# Substitutions in an antibody Fv modelled against a GIY-YIG nuclease family protein

The starting design is an antibody Fv that sits across a strand and a neighbouring helix of its target, a GIY-YIG nuclease family protein from Fusobacteriaceae. All structures and binding changes here come from computational prediction, and none is measured.

Target: MESNLWYVYMLRCEDNSIYTGIAKNYEKRFKEHLDGVGAKYTKSRKPVKIEKIFQCFTRSEASKLEYKIKKLTKIKKEKLIFE

Starting design: VH: QVQLQQSDAELVKPGASVKISCKASGYTFTDYFMHWAKQKPEQGLEWIGYIDPKSGKTKYNEKFKGKATLTADKSSSTAYMQLNSLTSEDSAVYFCKRENGPHWGQGTTLTVSS VL: DIQMTQSPASLSVSVGETVTITCRASENILDVLAWYQQKQGKSPQLLVYAADSLLDGVPSRFSGSGSGTQYSLKINSLQSEDFGSYYCQHSLFIPYTFGGGTRLEIK

Modelled complex:
Amino acid sequence: MESNLWYVYMLRCEDNSIYTGIAKNYEKRFKEHLDGVGAKYTKSRKPVKIEKIFQCFTRSEASKLEYKIKKLTKIKKEKLIFE
Amino acid sequence: QVQLQQSDAELVKPGASVKISCKASGYTFTDYFMHWAKQKPEQGLEWIGYIDPKSGKTKYNEKFKGKATLTADKSSSTAYMQLNSLTSEDSAVYFCKRENGPHWGQGTTLTVSS
Amino acid sequence: DIQMTQSPASLSVSVGETVTITCRASENILDVLAWYQQKQGKSPQLLVYAADSLLDGVPSRFSGSGSGTQYSLKINSLQSEDFGSYYCQHSLFIPYTFGGGTRLEIK
Repeated sequence: MESNLWYVYMLRCEDNSIYTGIAKNYEKRFKEHLDGVGAKYTKSRKPVKIEKIFQCFTRSEASKLEYKIKKLTKIKKEKLIFE
Repeated sequence: QVQLQQSDAELVKPGASVKISCKASGYTFTDYFMHWAKQKPEQGLEWIGYIDPKSGKTKYNEKFKGKATLTADKSSSTAYMQLNSLTSEDSAVYFCKRENGPHWGQGTTLTVSS
Repeated sequence: DIQMTQSPASLSVSVGETVTITCRASENILDVLAWYQQKQGKSPQLLVYAADSLLDGVPSRFSGSGSGTQYSLKINSLQSEDFGSYYCQHSLFIPYTFGGGTRLEIK
């Protein structure tokens, strides 16, 4: 049974950077990133693990939050992850 | 339809412990974090913490560390909050709430009488 | 911790008037903010999520707005059933703090 939620997810990459994306199925999306078919960023910086997810009501909510998280400094992104 | 059914009101003595339950139905219990909140009479709401029912991982408001312990039983789709070393300051209504949704339990009133 | 400063603490108004309740966050909460209505003896009821998104089934006289650190809930043409308490809450960084609440009393 698949959830109707949208997620914002944050991935740790092998160079210690953080990638932010959205998906309905973040585990399937993580596997796509691992297989090199997820996004341009993660093709050159292999993801290591999912650090954080946010559960959102809609794709629009998830997209807006994704955009805002992407503009945060590394320090602020790390704070979101450590909670 | 999603429903969160909390356990009945409790009247307890200072120093005791209580375990409040929140039984979930109408959705996949392990897909959503479960939050807990406290509301004292004539005061606002305080967030206590959450549990991820899938992994058992918890996060707490620092104010409630040592006071509250959150657990979940996947087989019964039930979340629990244990409150320890009760004092009159713990008298309140306690709510469970599913993450990212409009769904709250009906509340459990705890009265700690001296 | 992010502090949520909600105002006014109480408000007495007549049916038909327009009410604005405000909430200020001590730091940017990225619009991860909800508004709740609570009747005496009941659980809170979600009105608005993500700062400005109205939950399905909530009357259109309710609206949320704001961004960053400043947020508002507006009730147009107040109805008698709108009496009660209102709370904002952010859910960006733990702890997920609530505003102090606004008690809305109808004259």

The prefixes H: and L: mark the antibody's heavy and light chains, and unprefixed residues belong to the target. Numbering is sequential along each chain rather than following an antibody scheme.

The heavy chain meets the strand, where H:Asp31 and H:Asn100 form hydrogen bonds with Gln55, while H:Tyr32 reaches Ser3 and Leu5. The light chain covers Phe57, the helix bearing Glu61, Leu65 and Lys68, and the region from Lys79 to Glu83.

## H:Asp31Leu and L:Leu30Ile

H:Asp31, in CDR-H1, bonds to Gln55 through its backbone. L:Leu30, in CDR-L1, rests against Leu65, Lys68 and Leu72. With both replaced, predicted binding deteriorates sharply versus the starting design. No reliable binding mode emerges, so the responsible substitution cannot be identified.

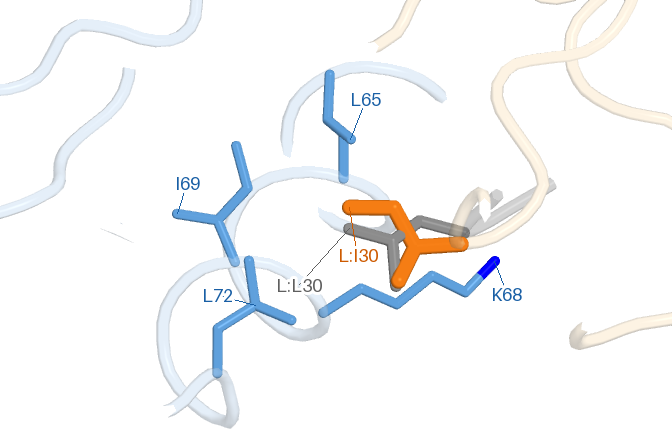
L:Leu30Ile beside Leu65, Lys68, Ile69 and Leu72, with the old side chain gray, the new one orange and target residues blue. These views use one predicted model apiece and draw its polar contacts as dashes; some don't hold up in repeat predictions, and the text doesn't count them.

## H:Gly101Ser

H:Gly101, in CDR-H3, only grazes Phe57. If the binder takes on serine here, its predicted engagement with the target is enhanced, and this becomes the best design so far. The contact remains just as marginal and does not explain the gain. Serine may restrict the loop's flexibility.

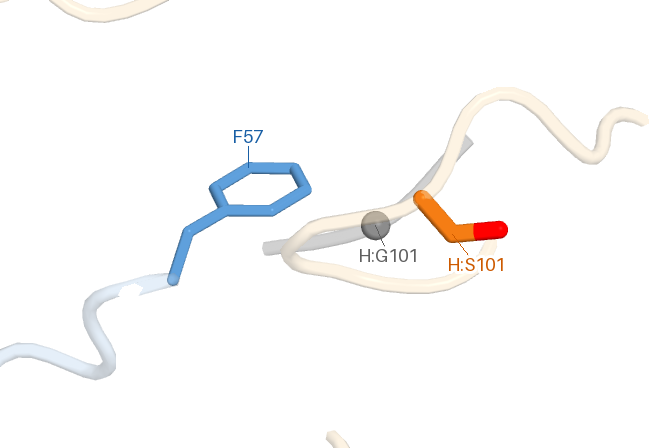
H:Gly101Ser with Phe57.

## H:Phe33Val and L:Val32Ala

H:Phe33, in CDR-H1, lies against Ile53 and Gln55 and makes a backbone hydrogen bond to the latter. L:Val32, in CDR-L1, now brushes Leu65. The mutant is probably a much worse binder than the best design so far, and its placement is uncertain. Both substitutions shrink hydrophobic side chains, which may leave gaps at the interface.

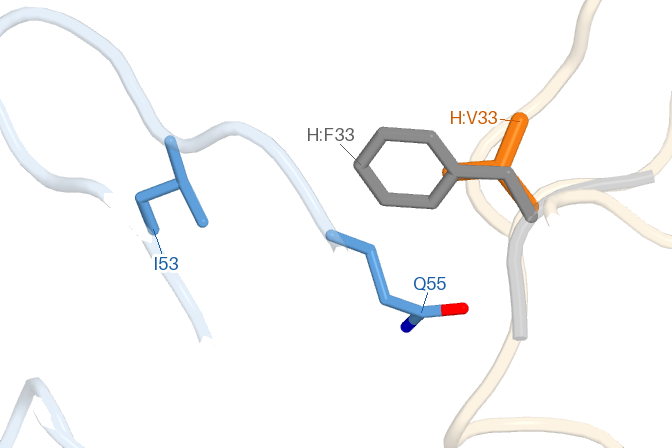
H:Phe33Val with Ile53 and Gln55.

## H:Tyr50Phe and L:Ala50Ile

H:Tyr50, in CDR-H2, makes slight contact with Lys52, and L:Ala50, in CDR-L2, sits against Glu61. The computed outcome for binding is a steep decline, with no dependable docking. Isoleucine may crowd Glu61, although its effect cannot be separated from the loss of the tyrosine hydroxyl.

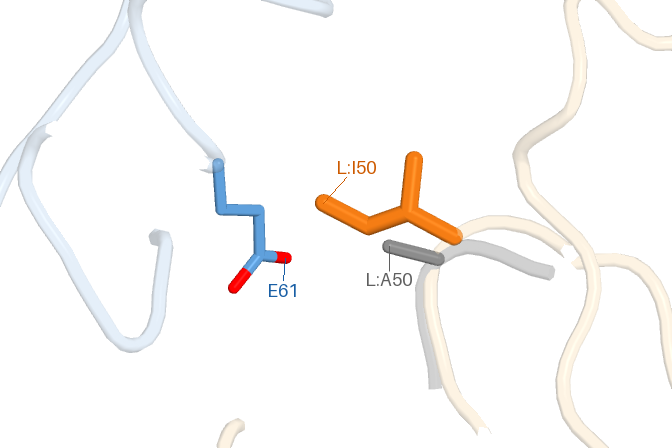
L:Ala50Ile with Glu61.

## L:Leu30Met and L:Ile94Pro

L:Leu30 contacts Lys68 and Leu72, while L:Ile94, in CDR-L3, contacts Glu83. These substitutions are expected to lower affinity greatly. Methionine keeps its neighbours and adds Ile69 and a backbone hydrogen bond to Lys68, and proline still meets Glu83. Contacts elsewhere disappear, including the L:Glu27 salt bridge to Lys76, suggesting that a local gain comes with a poorer overall fit.

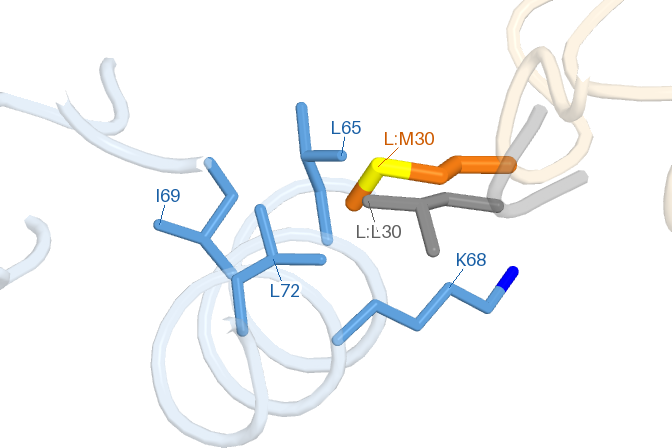
L:Leu30Met with Leu65, Lys68, Ile69 and Leu72.

## H:Asp31Arg

H:Asp31 touches Ser3 in addition to its backbone bond with Gln55. Compared with the best design so far, the arginine mutant shows a gain in predicted affinity and is carried forward.

Arginine forms a salt bridge with Glu2, bonds to that residue's backbone and contacts Leu5. Its own backbone bonds to Tyr7 and Gln55. H:Thr28 and H:Tyr32 also engage Glu2. A long, positive side chain plausibly suits this acidic end of the target better than a short, negative one.

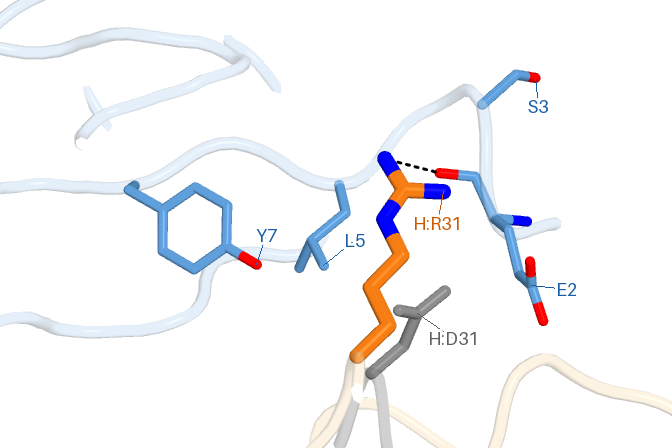
H:Asp31Arg with Glu2, Ser3, Leu5 and Tyr7.

## H:Phe33Asp, L:Ala50Ile and L:Phe93Pro

H:Phe33 covers Ile53 and Gln55, L:Ala50 adjoins Glu61, and L:Phe93, in CDR-L3, lies along Lys79 and Leu80. Modelled binding deteriorates severely versus the best design so far, and no convincing complex forms. Placing a charge beside Ile53, crowding Glu61 or constraining CDR-L3 could each contribute.

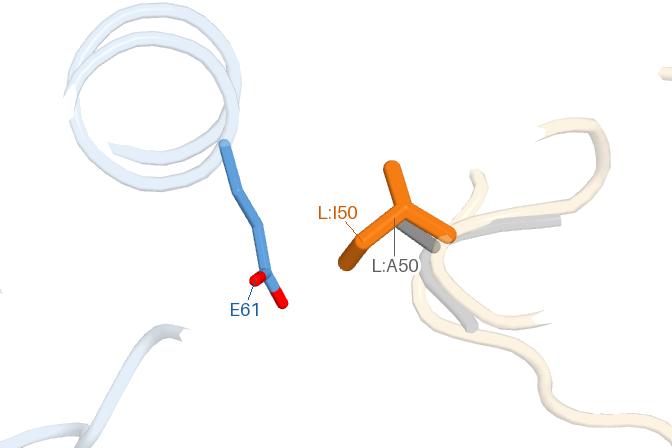
L:Ala50Ile with Glu61, shown with the mutant laid onto the earlier design's pose.

## H:Tyr32Ala, H:Phe33Ile and L:Tyr49Lys

H:Tyr32 contacts Glu2 and Leu5, H:Phe33 contacts Ile53 and Gln55, and the framework residue L:Tyr49 contacts Phe57 and Glu61. If the binder takes on all three substitutions, its predicted engagement is badly impaired.

Lysine stays against Phe57, forms a salt bridge with Glu61 and bonds to the Gln55 backbone. However, neither new heavy-chain residue holds a stable contact, and H:Thr28 and H:Arg31 lose hydrogen bonds to Glu2. The new polar contacts apparently cannot offset a loosened CDR-H1.

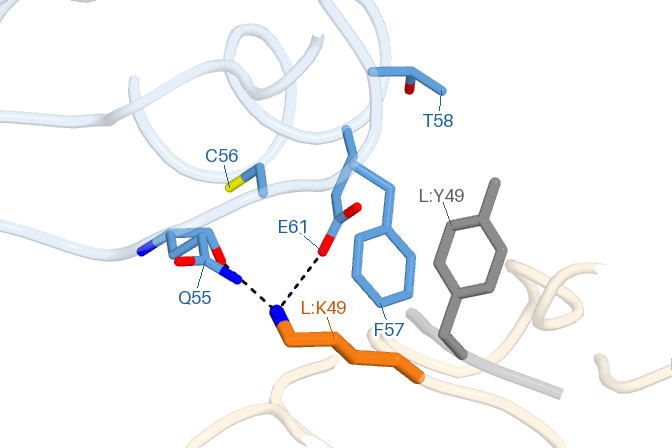
L:Tyr49Lys with Gln55, Cys56, Phe57, Thr58 and Glu61.

## H:Ser101Gly

This substitution reverts H:Ser101, which lies at the edge of Phe57. The mutant is predicted to be a worse binder, so serine stays. Glycine grazes Phe57 similarly, but H:Arg31 loses its packing against Glu2. The result again suggests an indirect benefit from serine.

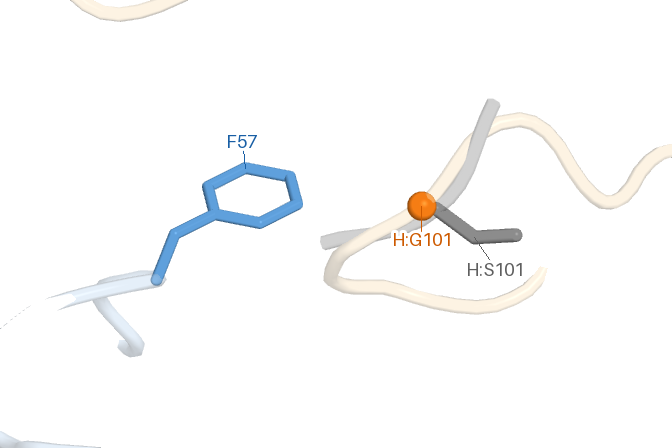
H:Ser101Gly with Phe57.

## L:Ile94Thr

L:Ile94 leans against Glu83. With threonine in its place, the computed outcome for binding is a decline. Threonine retains that contact, and H:Lys59 gains a hydrogen bond to the Phe82 backbone, while H:Arg31 loses Leu5. The contacts give no clear explanation, though isoleucine's shape and nonpolar surface may fit better.

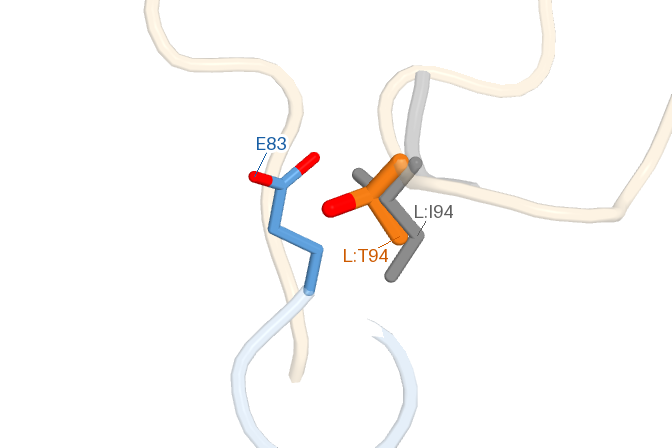
L:Ile94Thr with Glu83.

## H:Lys54Arg

H:Lys54, in CDR-H2, forms a salt bridge with Glu27. Arginine is expected to leave affinity about the same, and lysine is retained. The salt bridge persists and a hydrogen bond to Tyr26 appears, while H:Arg31 loses its salt bridge to Glu2. Either positive side chain seems adequate here.

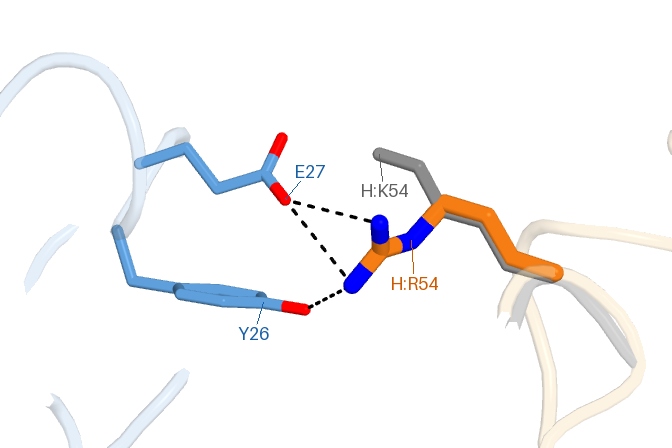
H:Lys54Arg with Tyr26 and Glu27.

## H:Tyr32Phe, L:Leu30Arg and L:Ile94Leu

The original residues contact Glu2 and Leu5 (H:Tyr32), Lys68 and Leu72 (L:Leu30), and Glu83 (L:Ile94). Compared with the best design so far, the mutant shows a large loss of predicted affinity and has no well-defined position on the target. Arginine may be repelled by Lys68, but the other substitutions could also matter.

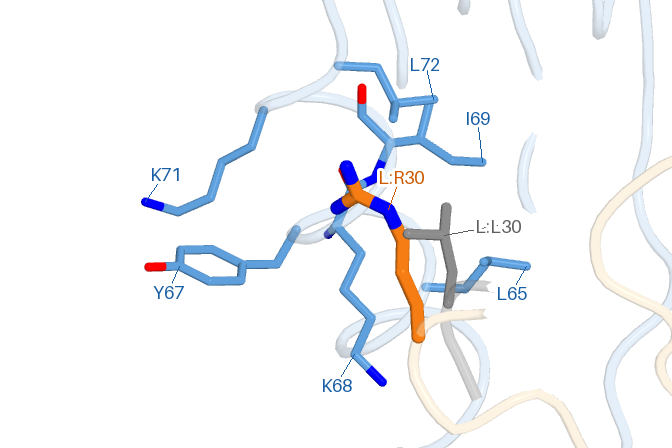
L:Leu30Arg with Leu65, Lys68, Lys71 and Leu72, shown with the mutant laid onto the earlier design's pose.

## H:Arg31Asn, H:Phe33Tyr and L:Ile94Leu

H:Arg31 engages Glu2, Leu5, Tyr7 and Gln55, H:Phe33 holds Ile53 and Gln55, and L:Ile94 meets Glu83. Predicted binding deteriorates markedly with these three replaced.

Asparagine only skims Tyr7 and Gln55, tyrosine keeps Ile53 alone, and leucine has no lasting contact. H:Thr28 and H:Tyr32 also release Glu2. Weaker anchoring of CDR-H1 is a likely cause.

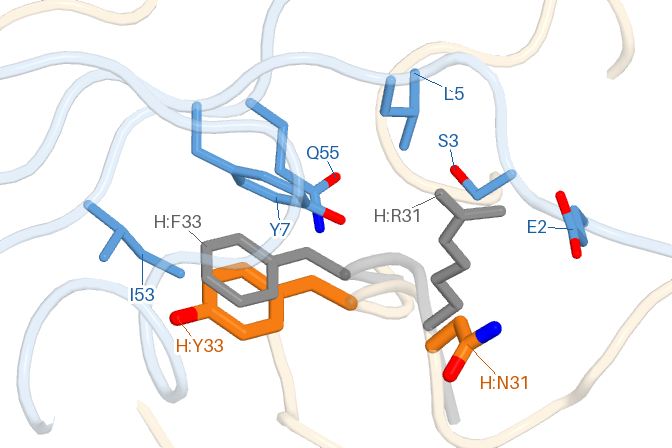
H:Arg31Asn and H:Phe33Tyr with Glu2, Leu5, Tyr7, Ile53 and Gln55.

## H:Thr28Ile and L:Leu30Val

H:Thr28, in CDR-H1, bonds to Glu2 through both side chain and backbone, and L:Leu30 rests on Lys68 and Leu72. If the binder takes on this pair, its modelled engagement is strongly impaired, leaving no trustworthy arrangement. Isoleucine lacks threonine's hydrogen-bonding hydroxyl, and valine may fit the helix less well than leucine.

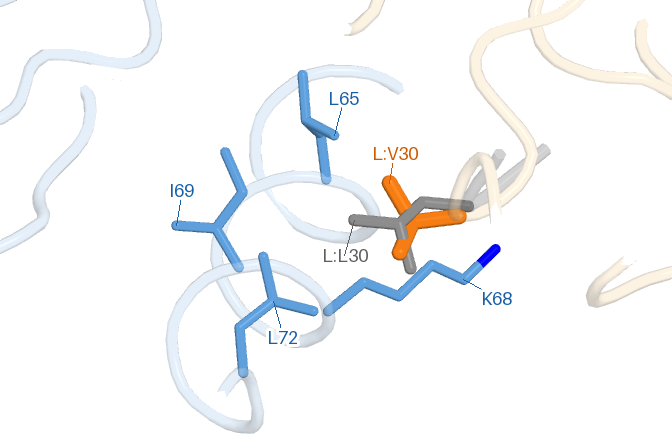
L:Leu30Val with Leu65, Lys68, Ile69 and Leu72.

## H:Asp52Val and L:Phe93Met

H:Asp52, in CDR-H2, has no persistent target contact, while L:Phe93 touches Lys79 and Leu80. The mutant is predicted to be a better binder and becomes the best design so far.

Valine also stays clear of the target, and methionine keeps only Lys79. Nearby, L:Leu92 gains Phe54 and a backbone hydrogen bond to Lys52, and L:Leu30 regains Leu65, although L:Glu27 loses Lys76. The light chain may settle more favorably, but neither substitution can be credited alone.

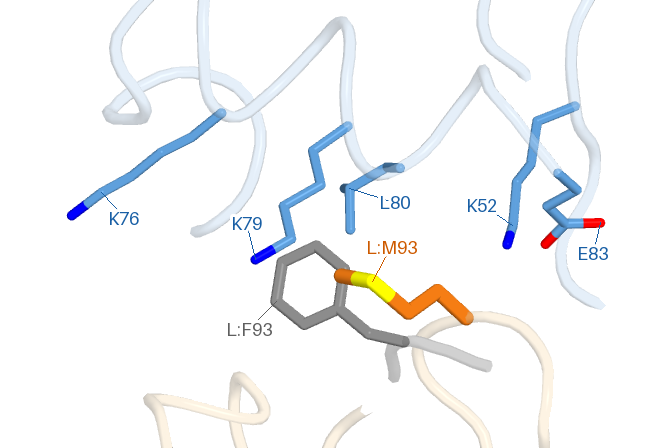
L:Phe93Met with Lys52, Lys76, Lys79, Leu80 and Glu83.

## H:Tyr50Gly, H:Asn100Phe and L:Ser91Gln

H:Tyr50 now brushes Glu83, and L:Ser91, in CDR-L3, brushes Phe54. H:Asn100, in CDR-H3, contacts Gln55 and Phe57 and bonds to the Cys56 backbone. The computed outcome for binding is an improvement, and all three substitutions are kept.

Phenylalanine gives up the hydrogen bond but spreads across Leu5, Gln55, Cys56 and Phe57, a largely nonpolar patch that plausibly suits a ring. Glycine makes no stable contact, and glutamine remains peripheral. H:Lys59 gains a salt bridge with Glu83, perhaps using space vacated by tyrosine, while H:Arg31, H:Tyr32 and H:Glu99 lose some packing. The individual contributions are unresolved.

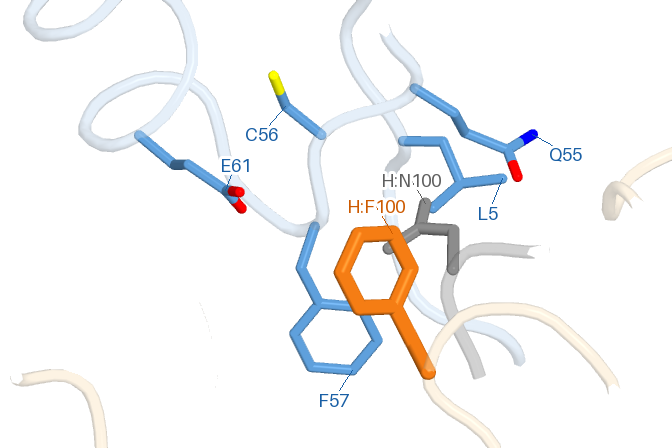
H:Asn100Phe with Leu5, Gln55, Cys56, Phe57 and Glu61.

## The final design

The best design overall carries H:Asp31Arg, H:Asp52Val, H:Tyr50Gly, H:Asn100Phe, H:Gly101Ser, L:Ser91Gln and L:Phe93Met. It is predicted to bind far better than the starting design, with a confidently modelled interface.

Final design: VH: QVQLQQSDAELVKPGASVKISCKASGYTFTRYFMHWAKQKPEQGLEWIGGIVPKSGKTKYNEKFKGKATLTADKSSSTAYMQLNSLTSEDSAVYFCKREFSPHWGQGTTLTVSS VL: DIQMTQSPASLSVSVGETVTITCRASENILDVLAWYQQKQGKSPQLLVYAADSLLDGVPSRFSGSGSGTQYSLKINSLQSEDFGSYYCQHQLMIPYTFGGGTRLEIK

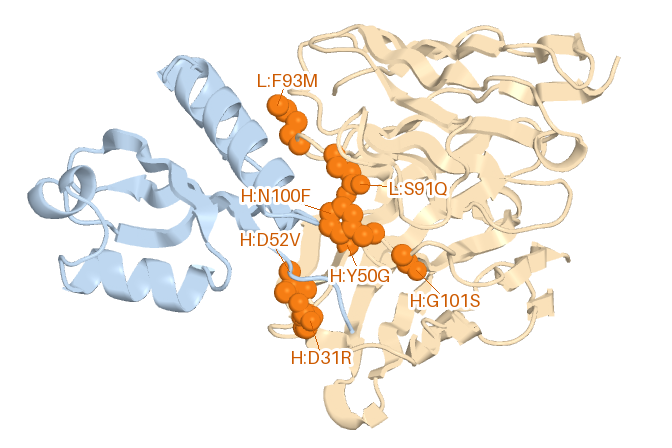
The whole final complex, with the target pale blue, the binder pale orange and side chains that differ from the start as orange spheres.

## What the target wants from a binder

Around the strand and N-terminal segment, the predictions favor H:Arg31 beside Glu2 and aromatic side chains at H:Tyr32, H:Phe33 and H:Phe100. Backbone hydrogen bonds to Tyr7 and Gln55 support this packing. Arginine at H:31 and serine at H:101 are the gains demonstrated in isolation, although the Glu2 salt bridge does not persist in the final model.

On the light chain, the favored design places L:Leu30 and L:Val32 against the helix, small L:Ala50 beside Glu61, and L:Tyr49 and L:Leu55 against Phe57. Nonpolar L:Leu92, L:Met93 and L:Ile94 cover Phe54, Lys79, Leu80 and Glu83. Complementary charges complete the interface: H:Lys54 with Glu27 (arginine also serves), H:Lys59 with Glu83, L:Glu27 with Lys79, and L:Asp31 with Lys68.

The predictions disfavor glycine at H:101 and threonine at L:94. Every mutant altering H:Phe33, L:Leu30 or L:Ala50 also fares far worse, though always alongside other substitutions. These residues are best left in place, and a new local contact should be weighed against what the rest of the interface loses.